User: What is the target, and where does the binder sit?

Reply: The target is endoribonuclease YbeY from Bacillus anthracis. The site spans several strands, one face of a helix and methionine-rich loops. All structures and outcomes here are computed, not measured.

User: The target sequence is: MSLLIDFIDETEEVKEEYVNLIREILGKAAQMEKIEDGAELSVTFVDNERIREINRDYRDKDQPTDVISFAMEEMGEGEMEIVGVEMPRMLGDLIISIPRAKEQAEEYGHSFDRELGFLALHGFLHLLGYDHMTEEDEKEMFGRQKEILEAFGLGR

The starting minibinder, 63 residues long, is: SEEEKRKKIEAIKEFFGQALQFIINEAQPGLKGATLEEVKKDPLFQLRANILEKQMERKLAAV

Structure prediction before any mutation:
Amino acid sequence: MSLLIDFIDETEEVKEEYVNLIREILGKAAQMEKIEDGAELSVTFVDNERIREINRDYRDKDQPTDVISFAMEEMGEGEMEIVGVEMPRMLGDLIISIPRAKEQAEEYGHSFDRELGFLALHGFLHLLGYDHMTEEDEKEMFGRQKEILEAFGLGR
Amino acid sequence: SEEEKRKKIEAIKEFFGQALQFIINEAQPGLKGATLEEVKKDPLFQLRANILEKQMERKLAAV
């Protein structure tokens, strides 16, 4: 199992142990979703002002949020497969607010690592095309998140 | 062969050029129809473009 994940920490507050936990959680999620080896994504940790600006500029919502996903799944279909060369599946980019993760951890009574893992997993499933528009889609996505977090002892 | 390696390198560069164009196309509407020069100054675009370059370099190194 190998996802190739580029981590960027603009806050300089995320300990390496949290990065390693996210890598393991997303690796497990990729296995369960049967993502082929070598798929790539990035995860960038930011503060509230940074994510608010991104949300405003790219989503027309001038407010902070916890995670933003920029999926690239549409590129990975017909145009990216070239005969004789295997190209990586490019999943996209995740932007995660550390202050929002801390606030939500306190609000929900979770450890910070549990909340950060949840947000990364949530964003990852969005890169794969899970959707909140229907009750069935939301239930399916939530069930997947719960299953994976329980495998890491983070289910609650 | 050297010809096969050259074709692979060109295919990789074309693939990542399409990926870069994808994030340019995503940024222009979000930045209210920004020019290409304005997109190139956007910090999120710069971050994502740098990541794409690293991803491409890893793939090229494997050829």

Each variant alters the parent, the best binder so far. Take glutamate in place of Lys8, which touches target Val85, and arginine in place of Gln55, which touches target Glu40 and Met90. Better, worse or tie?

Reply: A predicted tie, so the parent stays. Glu8 still touches target Val85, while Arg55 forms salt bridges with target Asp6 and Glu40. Those added charge pairs bring no apparent net benefit in this combination.

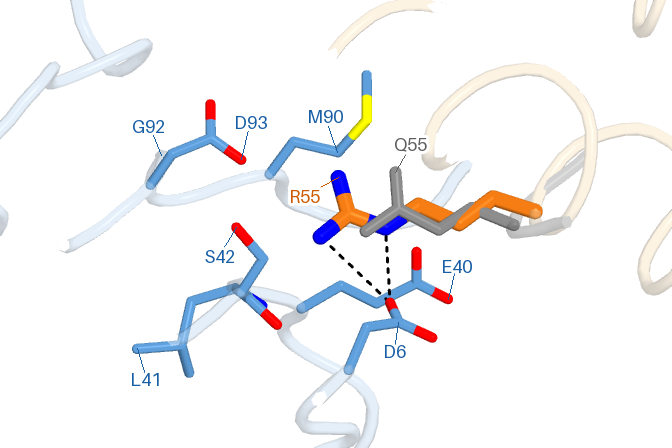
Arginine (orange) in place of binder Gln55 (gray), with target residues including Asp6, Glu40 and Met90 in blue. The close-ups each come from a single predicted structure, whose polar contacts are dashed; the discussion ignores those that don't recur across predictions.

User: Binder Asp42, in a loop, hydrogen-bonds to target Tyr58 but lies near the like-charged target Asp57. Would leucine in its place raise or lower binding?

Reply: Lower it, the predictions suggest. Leu42 rests against target Tyr58 without the hydrogen bond, which may be worth more than relief from charge repulsion.

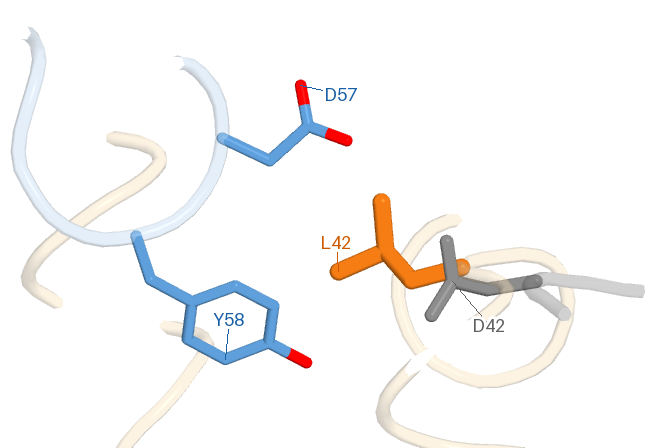
Leucine in place of binder Asp42, beside target Asp57 and Tyr58.

User: Does phenylalanine in place of Ala19, which touches target Met75 from the binder's first helix, reduce affinity?

Reply: No, predicted affinity increases, and this becomes the parent. Phe19 reaches target Met72 and Met90 as well as Met75. Flexible methionines mould well around a ring, which probably fills space that alanine leaves empty.

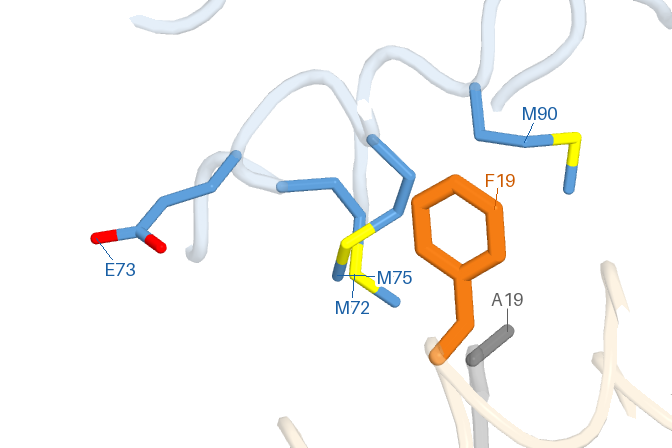
Phenylalanine in place of binder Ala19, among target Met72, Met75 and Met90.

User: Binder Phe15 touches target Met87, Pro88 and Met90; binder Lys59 touches target Pro88 and hydrogen-bonds to the Glu86 backbone. How does tyrosine in place of Phe15, with histidine in place of Lys59, fare?

Reply: Slightly better in the predictions, and both swaps carry forward. Tyr15 hydrogen-bonds to the target's Pro88 backbone and lies against its Met75, Met80 and Met87. His59 hydrogen-bonds to target Glu40. Either swap could be responsible.

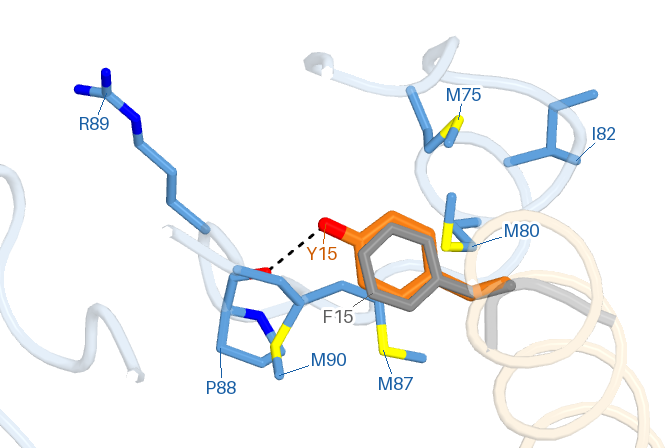
Tyrosine in place of binder Phe15, with target Met75, Met80, Met87 and Pro88.

User: How would you tag tryptophan in place of Tyr15, which has that backbone bond and three methionine neighbours: better, worse or tie?

Reply: Worse, as modelled. Trp15 keeps the bond but trades target Met75 and Met80 for contact with Ile82 and Pro88. The larger ring may fit this loop less well.

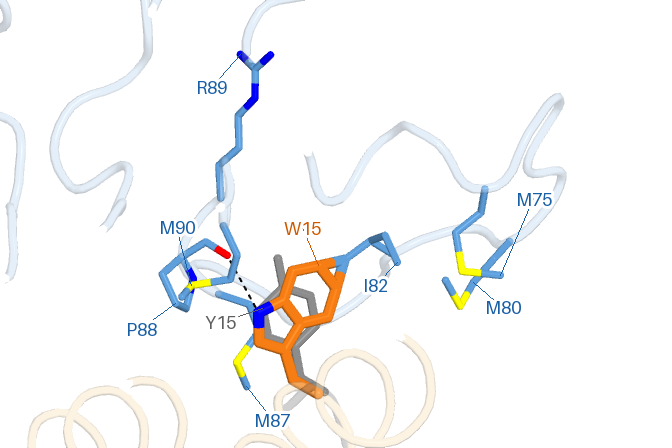
Tryptophan in place of binder Tyr15, with target Ile82, Met87 and Pro88.

User: Leu44, on the binder's third helix, nestles against target Ile54, Tyr58 and Phe70. Would methionine in its place raise or lower binding?

Reply: Neither; binding is expected to hold, and the parent stays. Met44 keeps those neighbours and adds target Ile95. This hydrophobic patch seems to accept either side chain.

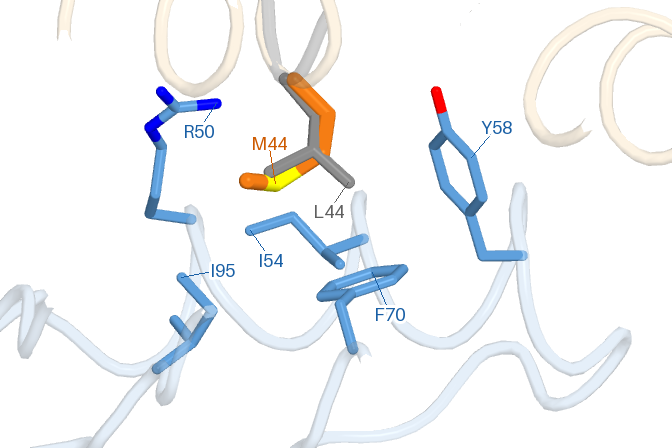
Methionine in place of binder Leu44, with target Ile54, Tyr58, Phe70 and Ile95.

User: Binder Phe22 touches target Met72, Glu73 and Met75; binder Gln55 now hydrogen-bonds to target Asp6 and touches Met90. Does lysine in place of Phe22, with arginine in place of Gln55, reduce affinity?

Reply: Yes, predicted affinity slips slightly. Lys22 pairs with target Glu77, and Arg55 with target Asp6 and Glu40. These salt bridges may not repay the cost of stripping water from the charges, though neither swap can be singled out.

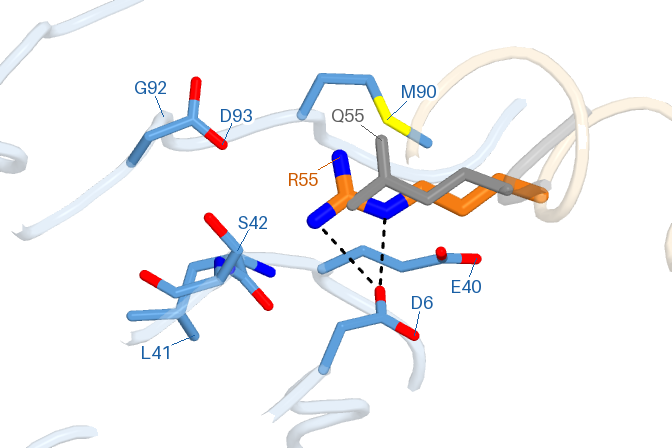
Arginine in place of binder Gln55, with target Asp6, Glu40, Leu41 and Met90.

User: How does lysine in place of Gln55 fare alone, starting from those same contacts with target Asp6 and Met90?

Reply: Slightly worse, by prediction. Like arginine, Lys55 bridges to target Asp6 and Glu40 and hydrogen-bonds to the Leu41 backbone. Binder Arg58 already pairs with both acids, so another positive charge may be redundant.

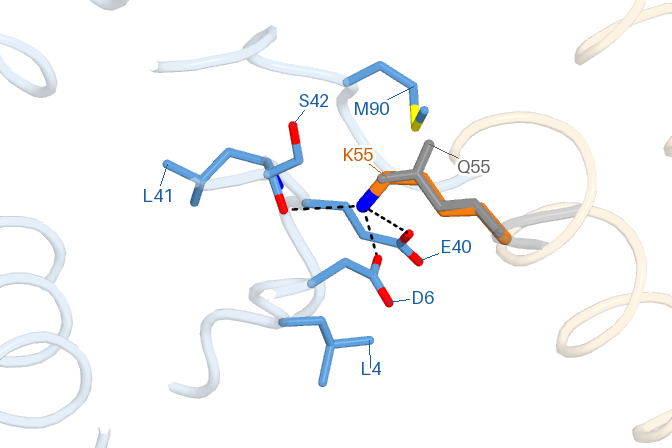
Lysine in place of binder Gln55, with target Asp6, Glu40 and Leu41.

User: Binder Ala27 touches target Tyr58, and binder His59 contacts target Glu40 and Pro88. Is serine in place of Ala27, with methionine in place of His59, better, worse or a tie?

Reply: A computed tie, so neither is kept. Ser27 gains a hydrogen bond to target Tyr58; Met59 loses the one to target Glu40 and leans on Met87 and Pro88. The effects may cancel, or both be small.

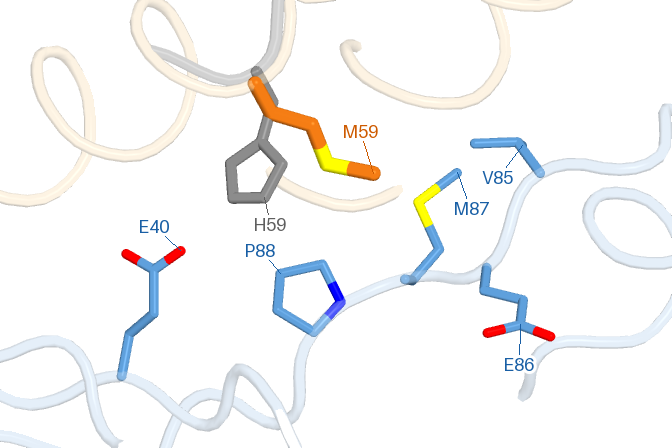
Methionine in place of binder His59, with target Glu40, Met87 and Pro88.

User: Consider leucine in place of Lys7, which touches target Val83, and valine in place of Tyr15, which bonds to the target's Pro88 backbone. Would binding rise or fall?

Reply: It is expected to fall slightly. Leu7 only grazes target Val83, and Val15 touches target Met80, Met87 and Pro88 without the hydrogen bond. Either loss could contribute.

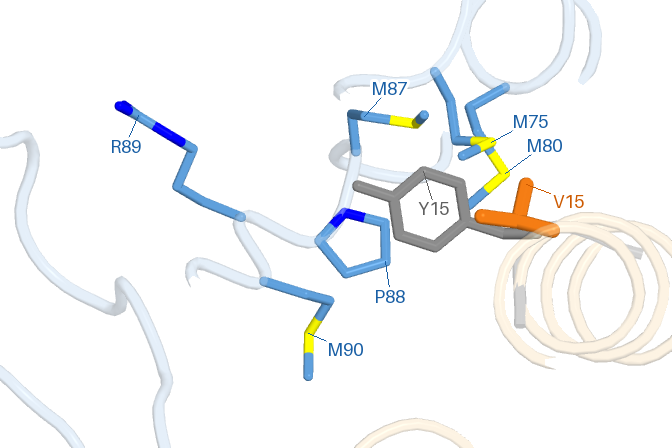
Valine in place of binder Tyr15, with target Met80, Met87 and Pro88.

User: Does asparagine in place of Gly30, which just brushes target Asp57 and Tyr58, reduce affinity?

Reply: Probably, though the predicted drop is uncertain. Asn30 meets target Tyr58 and hydrogen-bonds to target Arg59. These added contacts do not explain a decline.

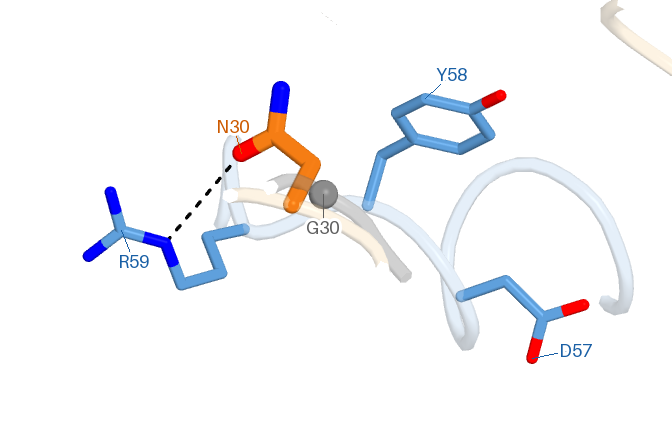
Asparagine in place of binder Gly30, with target Asp57, Tyr58 and Arg59.

User: How does valine in place of Tyr15 fare alone, given the tyrosine's contacts with target Met75, Met80, Met87 and the Pro88 backbone?

Reply: It is predicted to fare worse. Val15 finds hydrophobic partners in target Met80, Ile82, Met87 and Pro88, but its short side chain cannot hydrogen-bond. Tyrosine's reach and hydroxyl seem useful in this parent.

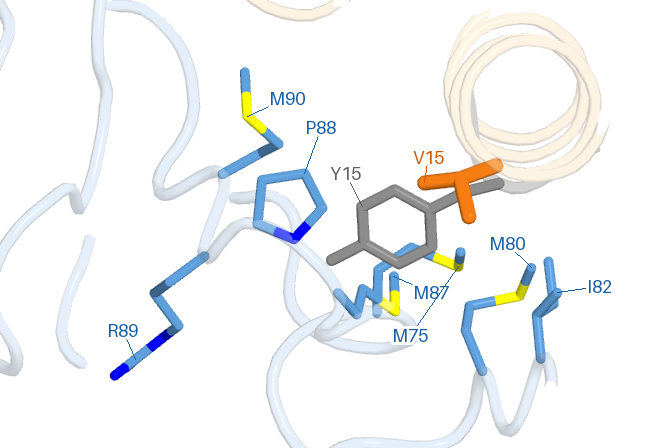
Valine in place of binder Tyr15, with target Met80, Ile82, Met87 and Pro88.

User: Take arginine in place of Lys13, which has no lasting target contact, and alanine in place of Gly30, which skims target Asp57 and Tyr58. Better, worse or tie?

Reply: Better, as computed, and this becomes the parent. Ala30 settles against target Tyr58, while Arg13 finds no consistent partner. A small, helix-favouring methyl group is a plausible reason, but the swaps are not tested separately.

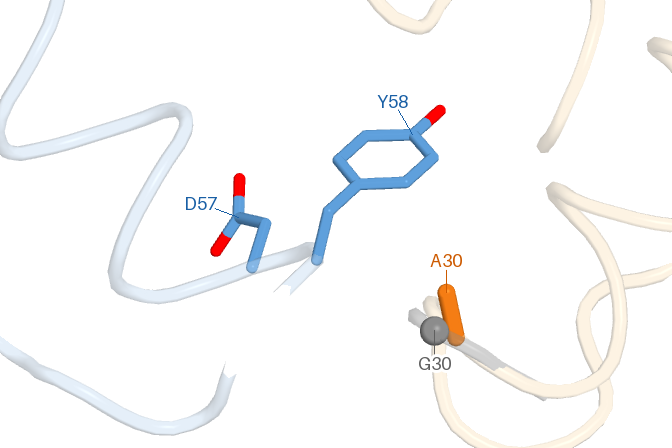
Alanine in place of binder Gly30, beside target Asp57 and Tyr58.

User: Binder Tyr15 now contacts target Met87 and Pro88, and binder Phe22 target Met72 and Glu73. Would valine in place of Tyr15, with tyrosine in place of Phe22, raise or lower binding?

Reply: Neither, by prediction, so the parent stays. Val15 loses the bond to target Pro88, while Tyr22 gains one to the target's Ala71 backbone and touches its Met75. That may offset valine's cost, although the parent has also changed.

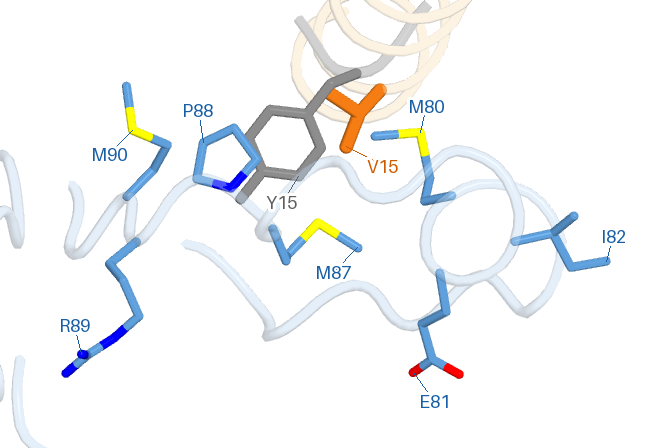
Valine in place of binder Tyr15, near target Met80, Met87 and Pro88.

User: Binder Phe19 touches target Met72 and Met90, and binder Ile23 touches that same Met72. Does histidine in place of Phe19, with alanine in place of Ile23, reduce affinity?

Reply: No, modelled affinity seems steady, and neither swap is kept. Ala23 loses regular contact, but His19 lies against target Met72, Met75 and Met90. Its ring probably fills much the same space.

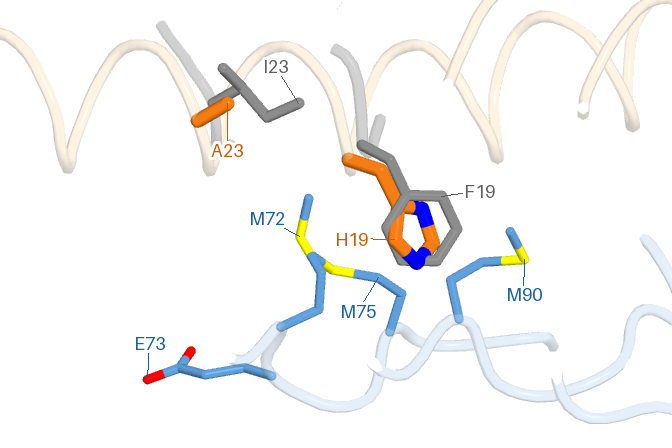
Histidine and alanine in place of binder Phe19 and Ile23, respectively, with target Met72, Met75 and Met90.

User: How does lysine in place of Phe19 fare, where the ring meets target Met72 and Met90?

Reply: About equally in the predictions, so Phe19 stays. Lys19 retains both contacts, hydrogen-bonds to the target backbone at Glu73 and Glu74, and pairs with target Glu79. Its long carbon chain may stand in for the ring.

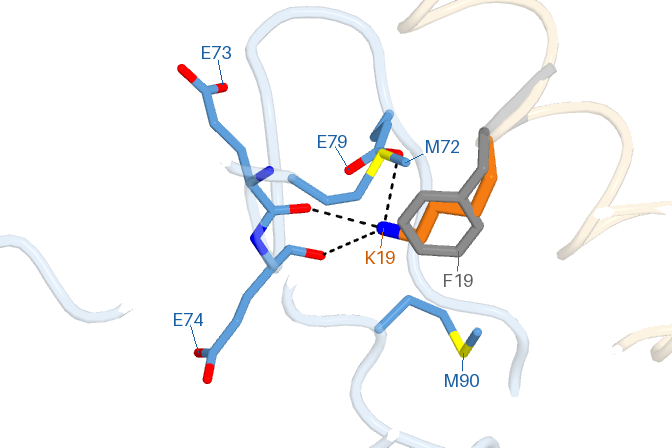
Lysine in place of binder Phe19, with target Met72, Glu73, Glu74, Glu79 and Met90.

User: Which tag fits lysine in place of Phe22, the ring resting on target Met72 and Glu73: better, worse or tie?

Reply: A predicted tie, leaving the parent unchanged. Lys22 still touches target Met72 and forms a salt bridge with target Glu74, which may compensate for losing the ring.

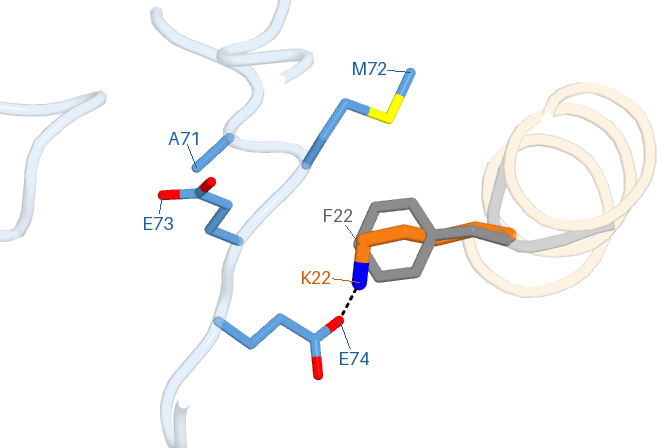
Lysine in place of binder Phe22, with target Met72, Glu73 and Glu74.

User: Would leucine in place of Ile12, which touches target Met87 from the first helix, raise or lower binding?

Reply: Lower it sharply, the predictions say. Leu12 still touches target Met87, so that contact does not explain the drop. Binder Tyr15, Phe16 and Phe22 lose their packing against target Pro88, Met90 and Glu73, respectively, so the different branching may shift how the helix sits.

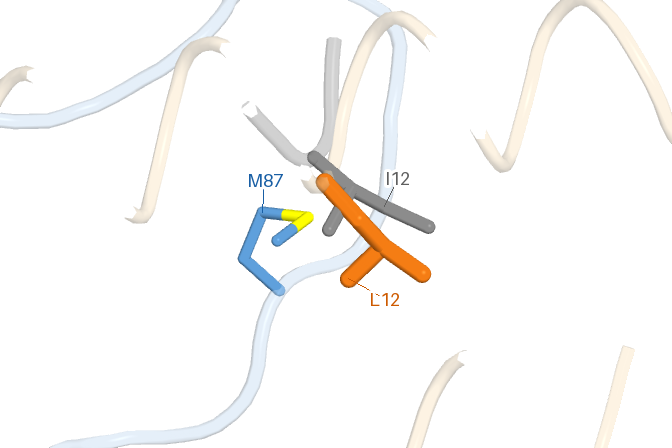
Leucine in place of binder Ile12, beside target Met87.

User: Which design is best overall?

Reply: The one with arginine in place of Lys13, tyrosine in place of Phe15, phenylalanine in place of Ala19, alanine in place of Gly30 and histidine in place of Lys59. It is predicted to be far better than the start, with a confidently modelled interface.

Its sequence is: SEEEKRKKIEAIREYFGQFLQFIINEAQPALKGATLEEVKKDPLFQLRANILEKQMERHLAAV

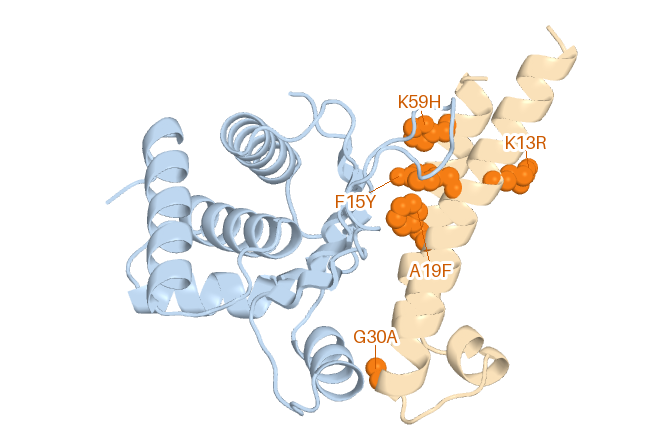
The final complex, with the target pale blue, the binder pale orange and side chains that differ from the start as orange spheres.

User: What does this target want from a binder?

Reply: The predictions favour a first helix that fits the target's loops around Met72, Met87, Pro88 and Met90. On the binder, that means isoleucine at 12, tyrosine at 15 for its backbone bond, and enough length at 19 to reach the methionines, whether from phenylalanine, histidine or lysine. Position 22 accepts phenylalanine or lysine.

Around target Tyr58, they favour a hydrogen-bonding aspartate at binder position 42, leucine or methionine at 44, and alanine at 30, seen only alongside Arg13. Binder Arg48 pairs with target Asp93, and binder Arg58 with target Asp6 and Glu40, though neither arginine is varied. Binder Gln55 and His59 supply hydrogen bonds to those last two acids.

The predictions argue most strongly against leucine at 12. They also disfavour leucine at 42, tryptophan or a lone valine swap at 15, and probably asparagine at 30, and they show no reward for extra positive charge at 55.